User: A tyrosine sits between a valine and a leucine on one strand of this site. The target is a DUF5640 domain-containing protein from Paenibacillaceae.

Target sequence: MSKLRALFMFIGILFAISGCTQKNEDLIIGNWVGDQASQKFGVIEELSQYNYLEITNTEVIIKNFVYLMQDNKMVMEFSDGEKQMKYELINKNHITINNKRYTIDLKKNEMTIKNENVELHYKKEGK

Starting minibinder: MTRREMIERLIDDLYELIDLYIERRRRERRGEGARPGELEVYEIEEPMDIRLVQLKFLARPESDEYKERAKKVERLIKKARKKFEQ

Predicted structure:
């Protein structure tokens, strides 16, 4: 009885720890709208050229859009073409996108991606 | 459309919104309400703010010409708001 109860509590602890680790992998998935950016003078970071990220479990699709007025309602109009990049969450605070390393601060509805050249702020669409 | 075309559209829309903002604020100072079908101040400010954010983001990697045009629009918005805050 006591061995079985201890094993159950140990298994419960392991699940809780696993759940915390998986959180960023779930939080990053979705559509992100760029609302702020800074960039070091004279340096072009490809990621900083797009104001919309569509992130799946395997890739980042980068796009541009503007809001247009249609029938008294603002609608999104996306640019021609889109680009796909591979990404990998290295740990809680680091991500690679297209083989380039960034610091990431990921929250439920906000995301900051930065390195020595850029700082990019996103908000999750629909939130 | 291209990024540059998006920037041009945003600039044009923002100039129109700035003019509407100034006109609406002038009527407020005279104690006049909105005319039928006319936007209230907040209904002008919200799309103006959203479009300015997009303009600044899209213009960042562009030529000095586009960046300066975006900065000019931002300055005009700040000037218009400051004029009517006091």
């Amino acid at each position: 009885m006591s061995k079985l109860r201890a094993l159950f509590m140990f298994i419960g602890i392991l699940f809780a720890i696993s759940g915390c680790t998986q959180k960023n992998e779930d939080l990053i998935i979705g559509n992100w709208v760029g609302d702020q950016a800074s960039q070091k003078f004279g340096v072009i970071e490809e990621l900083s050229q797009y104001n919309y990220l569509e992130i799946t479990n395997t890739e980042v699709i980068i796009k541009n859009f503007v809001y247009l007025m249609q029938d008294n309602k603002m609608v999104m109009e996306f640019s021609d073409g889109e680009k796909q990049m591979k990404y990998e969450l290295i740990n809680k605070n680091h991500i690679t996108i297209n083989n380039k390393r960034y610091t990431i601060d990921l929250k439920k509805n906000e995301m900051t991606i930065k390195n020595e050249n850029v700082e990019l702020h996103y908000k999750k669409e629909g939130k | 459309m291209t990024r540059r075309e998006m920037i041009e559209r945003l600039i044009d829309d923002l100039y129109e919104l700035i003019d509407l903002y100034i006109e609406r604020r002038r009527r407020e100072r005279r104690g006049e309400g909105a005319r039928p079908g006319e936007l209230e101040v907040y209904e002008i400010e919200e799309p103006m703010d959203i479009r300015l954010v997009q303009l600044k983001f899209l213009a960042r990697p562009e030529s000095d010409e586009y960046k300066e045009r975006a900065k000019k629009v931002e300055r005009l918005i700040k000037k218009a708001r400051k004029k009517f805050e006091q």

How do they meet?

Advisor: Every structure and binding effect here is inferred by computation, not observed. That tyrosine is target Y67, whose backbone hydrogen-bonds to binder R51 and Q54. Binder M6, R9 and L10 lie along the same strand, while F57 rests against target Q36, A37, Y50 and N51.

User: Take the binder as the parent sequence. What about P to I at position 47, V to H at 53, Q to F at 54 and F to N at 57?

Advisor: Predicted affinity falls sharply, and no reliable pose emerges. Phenylalanine cannot make Q54's hydrogen bond, and asparagine lacks F57's broad ring, so either could contribute.

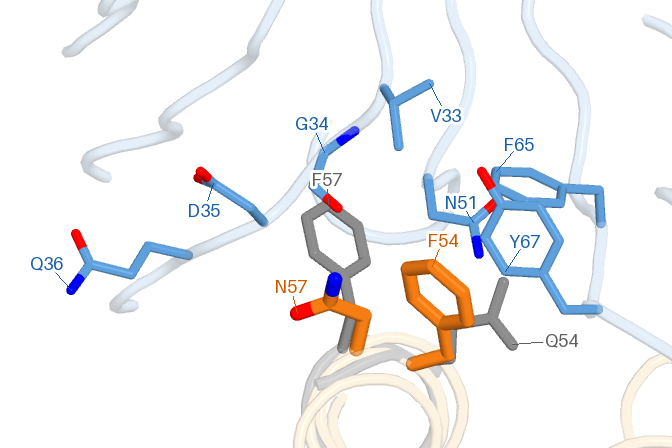
Replacements at positions 54 (Q to F) and 57 (F to N), overlaid on the parent pose near target Q36, N51 and Y67, with old side chains gray, new ones orange and target residues blue. These views use one predicted model apiece and draw its polar contacts as dashes; only those that persist from model to model count as bonds in the text.

User: R to K at position 9, with V to A at 53?

Advisor: Predicted binding is weaker. Lysine still touches target L68, while alanine loses a marginal contact with target D35, too little to explain the result clearly.

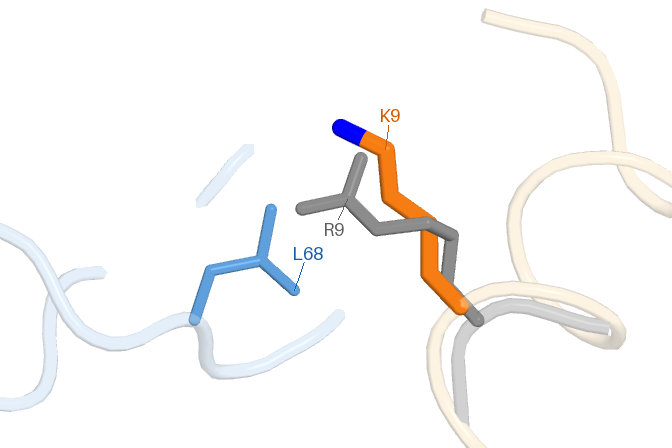
R to K at position 9, beside target L68.

User: L to D at position 10 and R to P at 60?

Advisor: This design is far inferior by the score and cannot be placed confidently. Aspartate puts charge where leucine met hydrophobic target V66. Proline cannot supply R60's hydrogen bond to the target A37 backbone and may distort the helix.

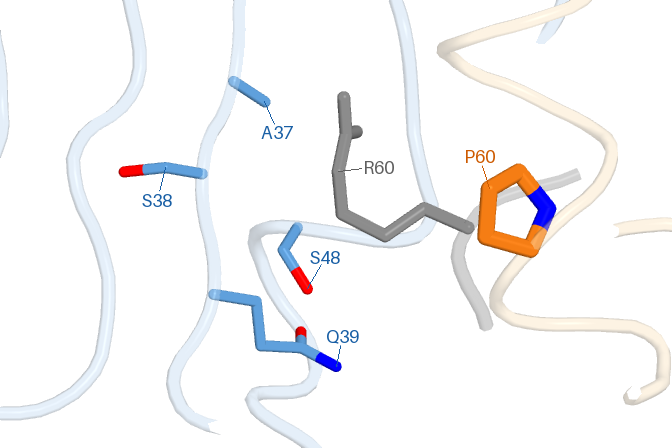
R to P at position 60, overlaid on the parent pose near target A37.

User: E to A at position 28 and L to F at 58?

Advisor: Predicted affinity rises, and this becomes the parent sequence. L58 reached only target N64, whereas the larger ring also covers F65 and V66. Position 28 makes no lasting contact, so better packing at 58 is the likelier cause, though it is not tested alone.

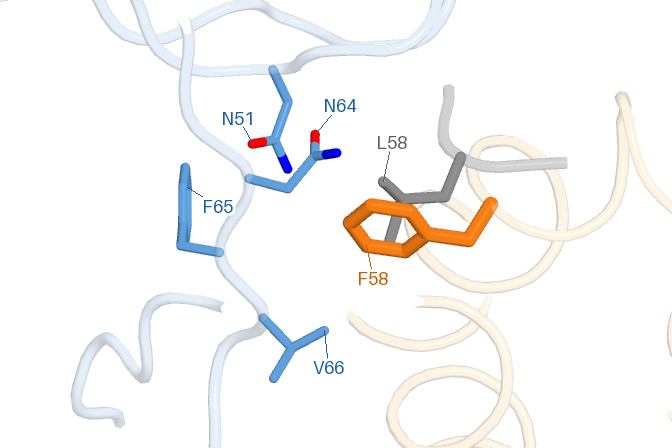
L to F at position 58, with target N64, F65 and V66.

User: M to I at position 1, I to R at 50, and F to H at both 57 and 58?

Advisor: These are expected to hurt badly, and the pose is unresolved. Histidines are smaller and more polar than the rings they replace, and arginine brings charge to a spot that packed against target Y67.

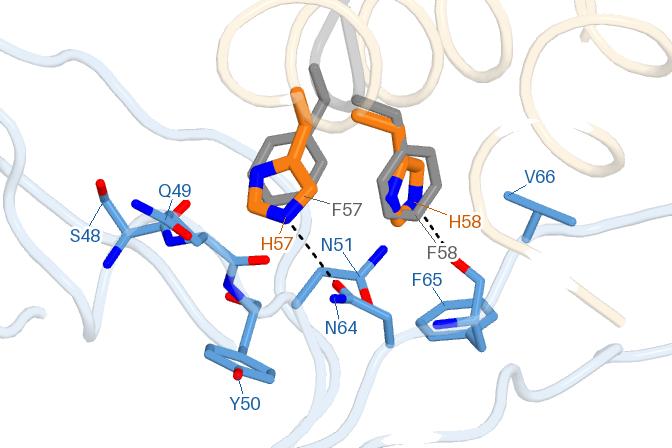
F to H at positions 57 and 58, near target N51 and V66.

User: V to T at position 53 and P to F at 61?

Advisor: Predicted binding is essentially unchanged, so the parent sequence stays. Threonine adds target A37 to its Q36 contact, and phenylalanine adds target F41 to I44 and Q49, without a net gain.

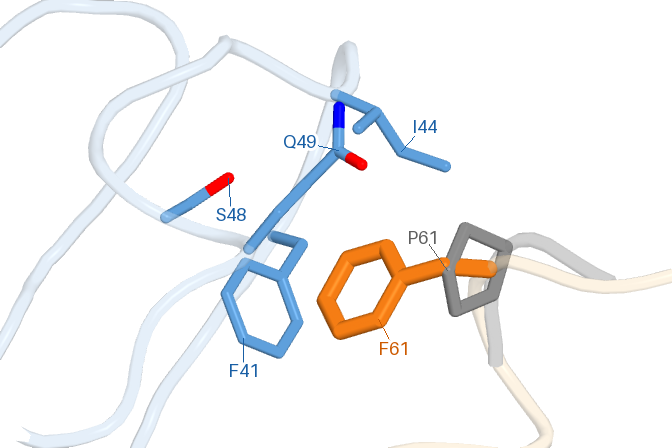
P to F at position 61, with target F41, I44 and Q49.

User: R to T at position 9, Q to L at 54, F to R at 58 and R to M at 60?

Advisor: Predicted affinity falls steeply, with no dependable pose. Leucine cannot reproduce Q54's hydrogen bonds to the backbone of target F65 and Y67, and arginine probably suits V66 poorly.

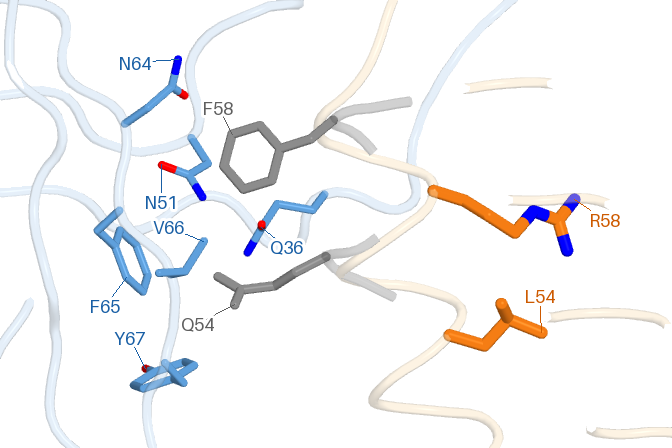
Q to L at position 54 and F to R at 58, overlaid on the parent pose near target F65, V66 and Y67.

User: M to K at position 1, M to Q at 6, R to I at 9 and F to H at 57?

Advisor: Predicted binding is much weaker, and the placement is uncertain. M6 packed along target N64 to V66, and F57 against Q36 and S48 to N51. Making both more polar may weaken that packing.

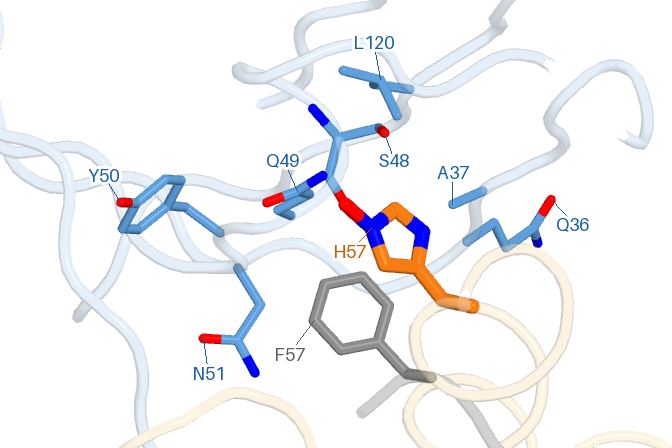
F to H at position 57, near target Q36, Y50 and N51.

User: D to N at position 13 and P to A at 47?

Advisor: The pair is expected to hurt greatly. Proline nestled against target M69 and M74, but alanine only grazes M74, and binder F58 loses target F65 and V66. Position 13 brushes target L68 either way.

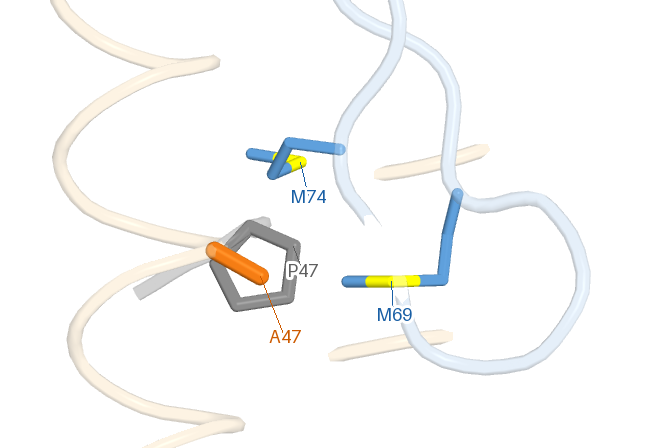
P to A at position 47, with target M69 and M74.

User: R to L at position 3, L to F at 10, F to M at 57 and F to W at 58?

Advisor: By the score this is far inferior, and it lacks a trustworthy pose. Leucine cannot make R3's hydrogen bond to the target Q49 backbone, and larger residues at 10 and 58 might crowd target V66.

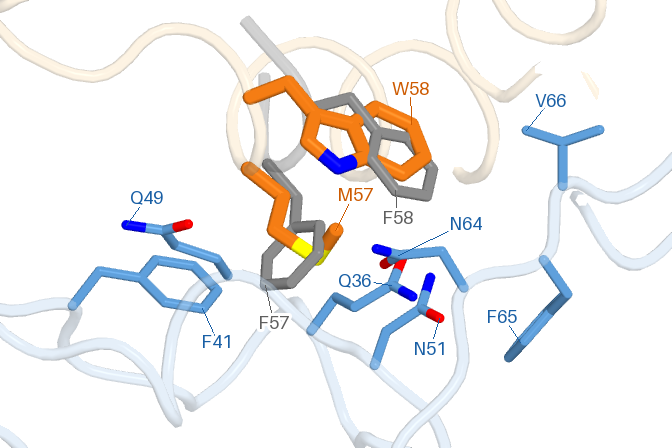
F to M at position 57 and F to W at 58, near target N51 and V66.

User: D to N at position 13 and K to E at 72?

Advisor: Predicted affinity falls a long way, leaving no credible pose. The contacts don't explain it: D13 only skimmed target L68, and binder K72 had no stable target partner.

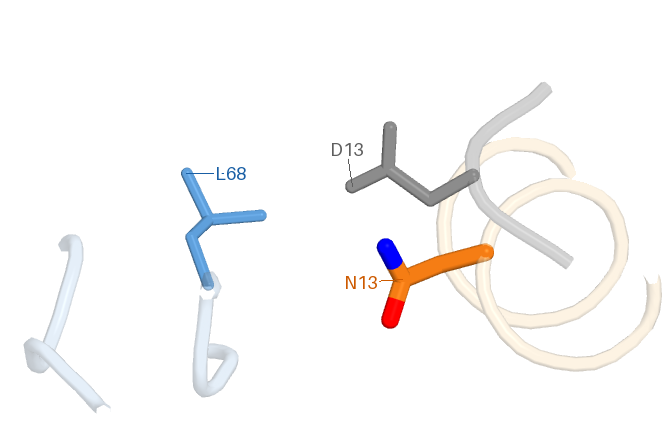
D to N at position 13, near target L68.

User: R to K at position 4, R to F at 51, F to L at 58 and R to P at 60?

Advisor: This design is inferior by the score. F51 gains target M69 but gives up the hydrogen bond to Y67. L58 keeps only a faint touch on target V66, and P60 loses target I44, so thinner packing may contribute.

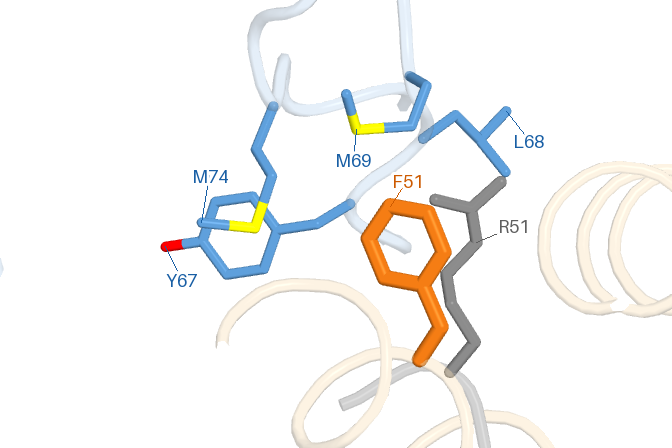
R to F at position 51, with target Y67, L68, M69 and M74.

User: E to D at position 23, R to A at both 25 and 51, and P to F at 61?

Advisor: Predicted binding is stronger, making this the parent sequence. F61 extends proline's contacts with target I44 and Q49 to F41 and S48. A51 gives up all of arginine's contacts, while 23 and 25 remain off the interface. Since F61 brought no gain alongside T53, the credit belongs to the combination.

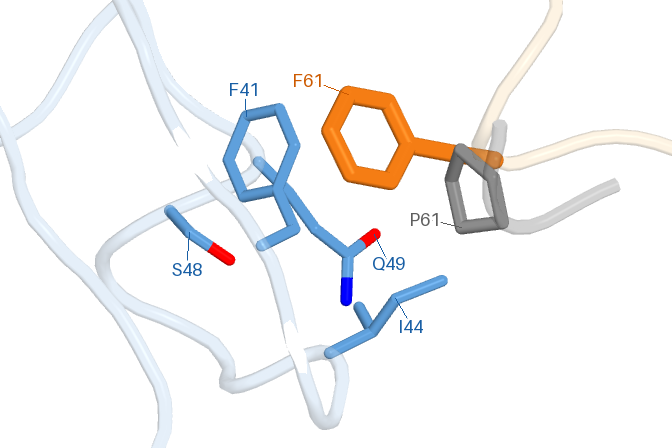
P to F at position 61, with target F41, I44, S48 and Q49.

User: L to Y at position 10 and F to D at 61?

Advisor: Predicted affinity falls heavily, and the binder shifts. Tyrosine hydrogen-bonds to target N51 and the F65 backbone but loses L68. Aspartate leaves target F41 and I44 for S38 and Q39. The new polar contacts apparently cannot make up for the lost hydrophobic ones.

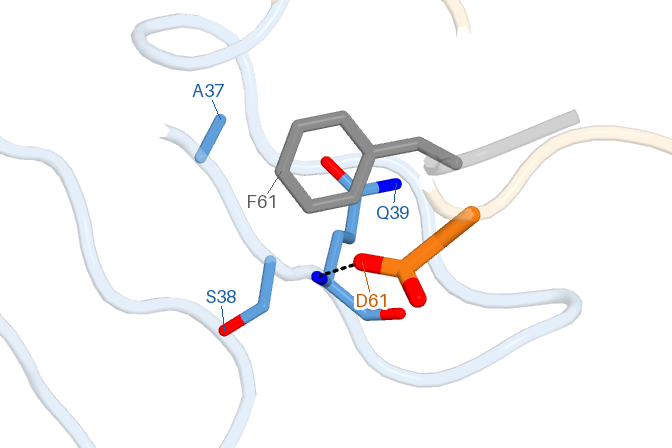
F to D at position 61 near target S38 and Q39, with the old binder overlaid on the new pose.

User: M to I at position 1, D to E at 13, F to L at 58 and R to P at 60?

Advisor: These are expected to hurt considerably. E13 preserves the hydrogen bond to the target M69 backbone, but I1 loses target L68 and E77, L58 loses V66, and P60 loses F41. The shorter side chains probably leave gaps.

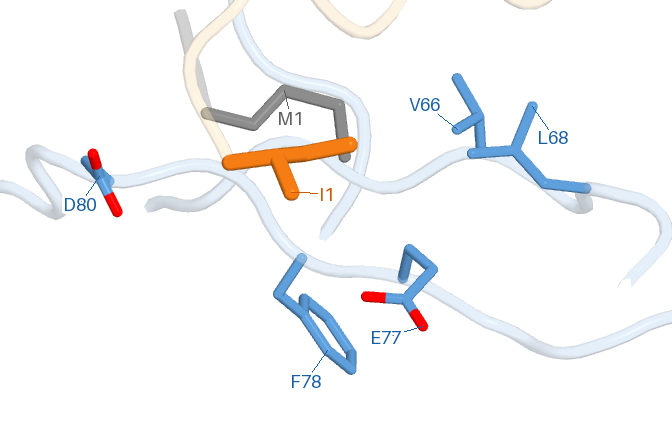
M to I at position 1, near target L68, E77 and D80.

User: L to S at position 39 and F to V at 57?

Advisor: Predicted binding is far weaker. Serine loses leucine's contact with target N72, and valine keeps none of the ring's contacts with target Q36, F41, Q49 and N51, probably because it is too short.

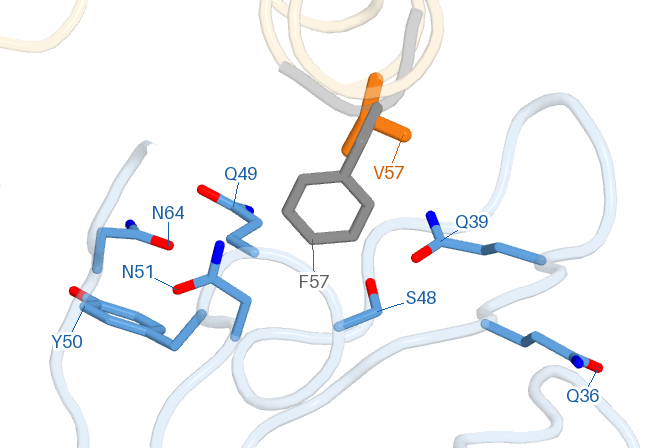
F to V at position 57, near target Q36, Q49 and N51.

User: R to E at position 3, D to N at 13, L to I at 39 and Q to T at 54?

Advisor: Predicted affinity holds about level, and the parent sequence stays. E3 swaps a hydrogen bond to target Q49 for one to N64, and T54 swaps the target Y67 backbone for Q36. N13 and I39 keep target M69 and N72 respectively, so N13 is tolerated in this setting.

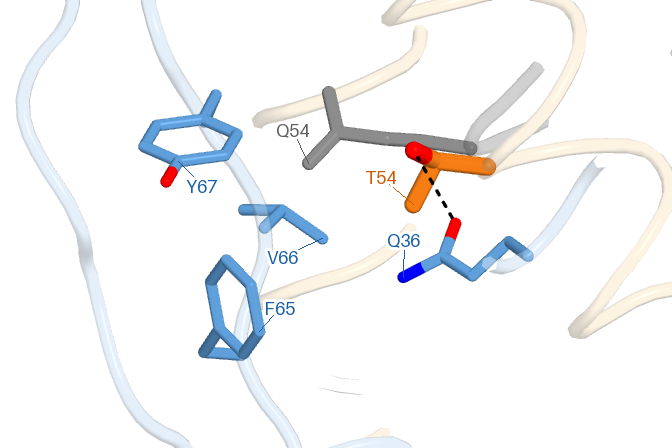
Q to T at position 54, with target Q36, V66 and Y67.

User: R to V at position 9 and L to M at 17?

Advisor: Predicted affinity falls. The two positions still touch target L68 and M69 respectively, but binder M1 and L10 lose L68, and M1 loses a backbone hydrogen bond to target D80. The cost may be indirect.

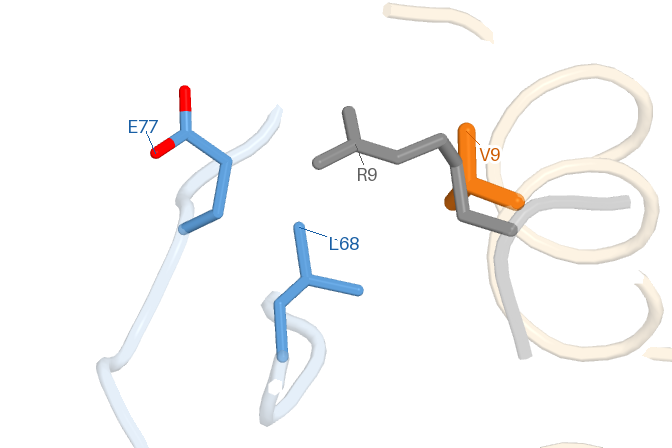
R to V at position 9, near target L68 and E77.

User: Which design is best overall?

Advisor: The one carrying D23, A25, A28, A51, F58 and F61, whose predicted binding is far stronger than at the start, with a confidently modelled interface.

Final sequence: MTRREMIERLIDDLYELIDLYIDRARRARRGEGARPGELEVYEIEEPMDIALVQLKFFARFESDEYKERAKKVERLIKKARKKFEQ

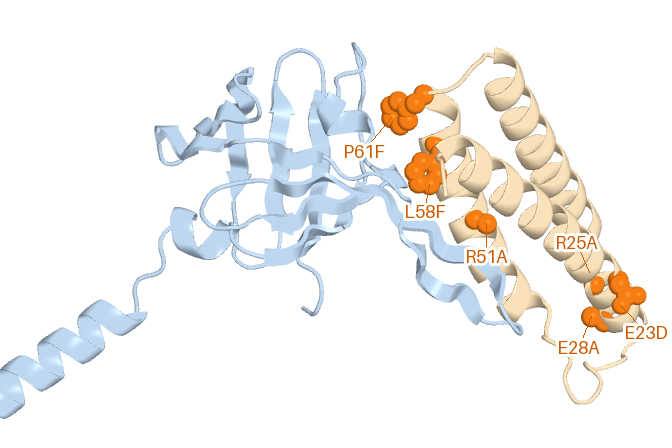
The final complex, target pale blue and binder pale orange, with side chains changed from the start as orange spheres.

User: What does this target want from a binder?

Advisor: The predictions favor phenylalanines at binder position 57 against target Q36, Q49 and N51, at 58 against N64 and V66, and, in the final combination, at 61 against F41 and I44. They favor hydrophobic M1, M6 and L10 along target V66 and L68, with the M1 backbone bonded to D80, and P47 against target M69 and M74. Positions 13 and 54 suit polar side chains that can hydrogen-bond, while 51 can do without arginine.

They disfavor smaller or polar residues at 57 and 58, aspartate at 10 or 61, and proline at 60. All those replacements come with others, so their individual costs remain uncertain.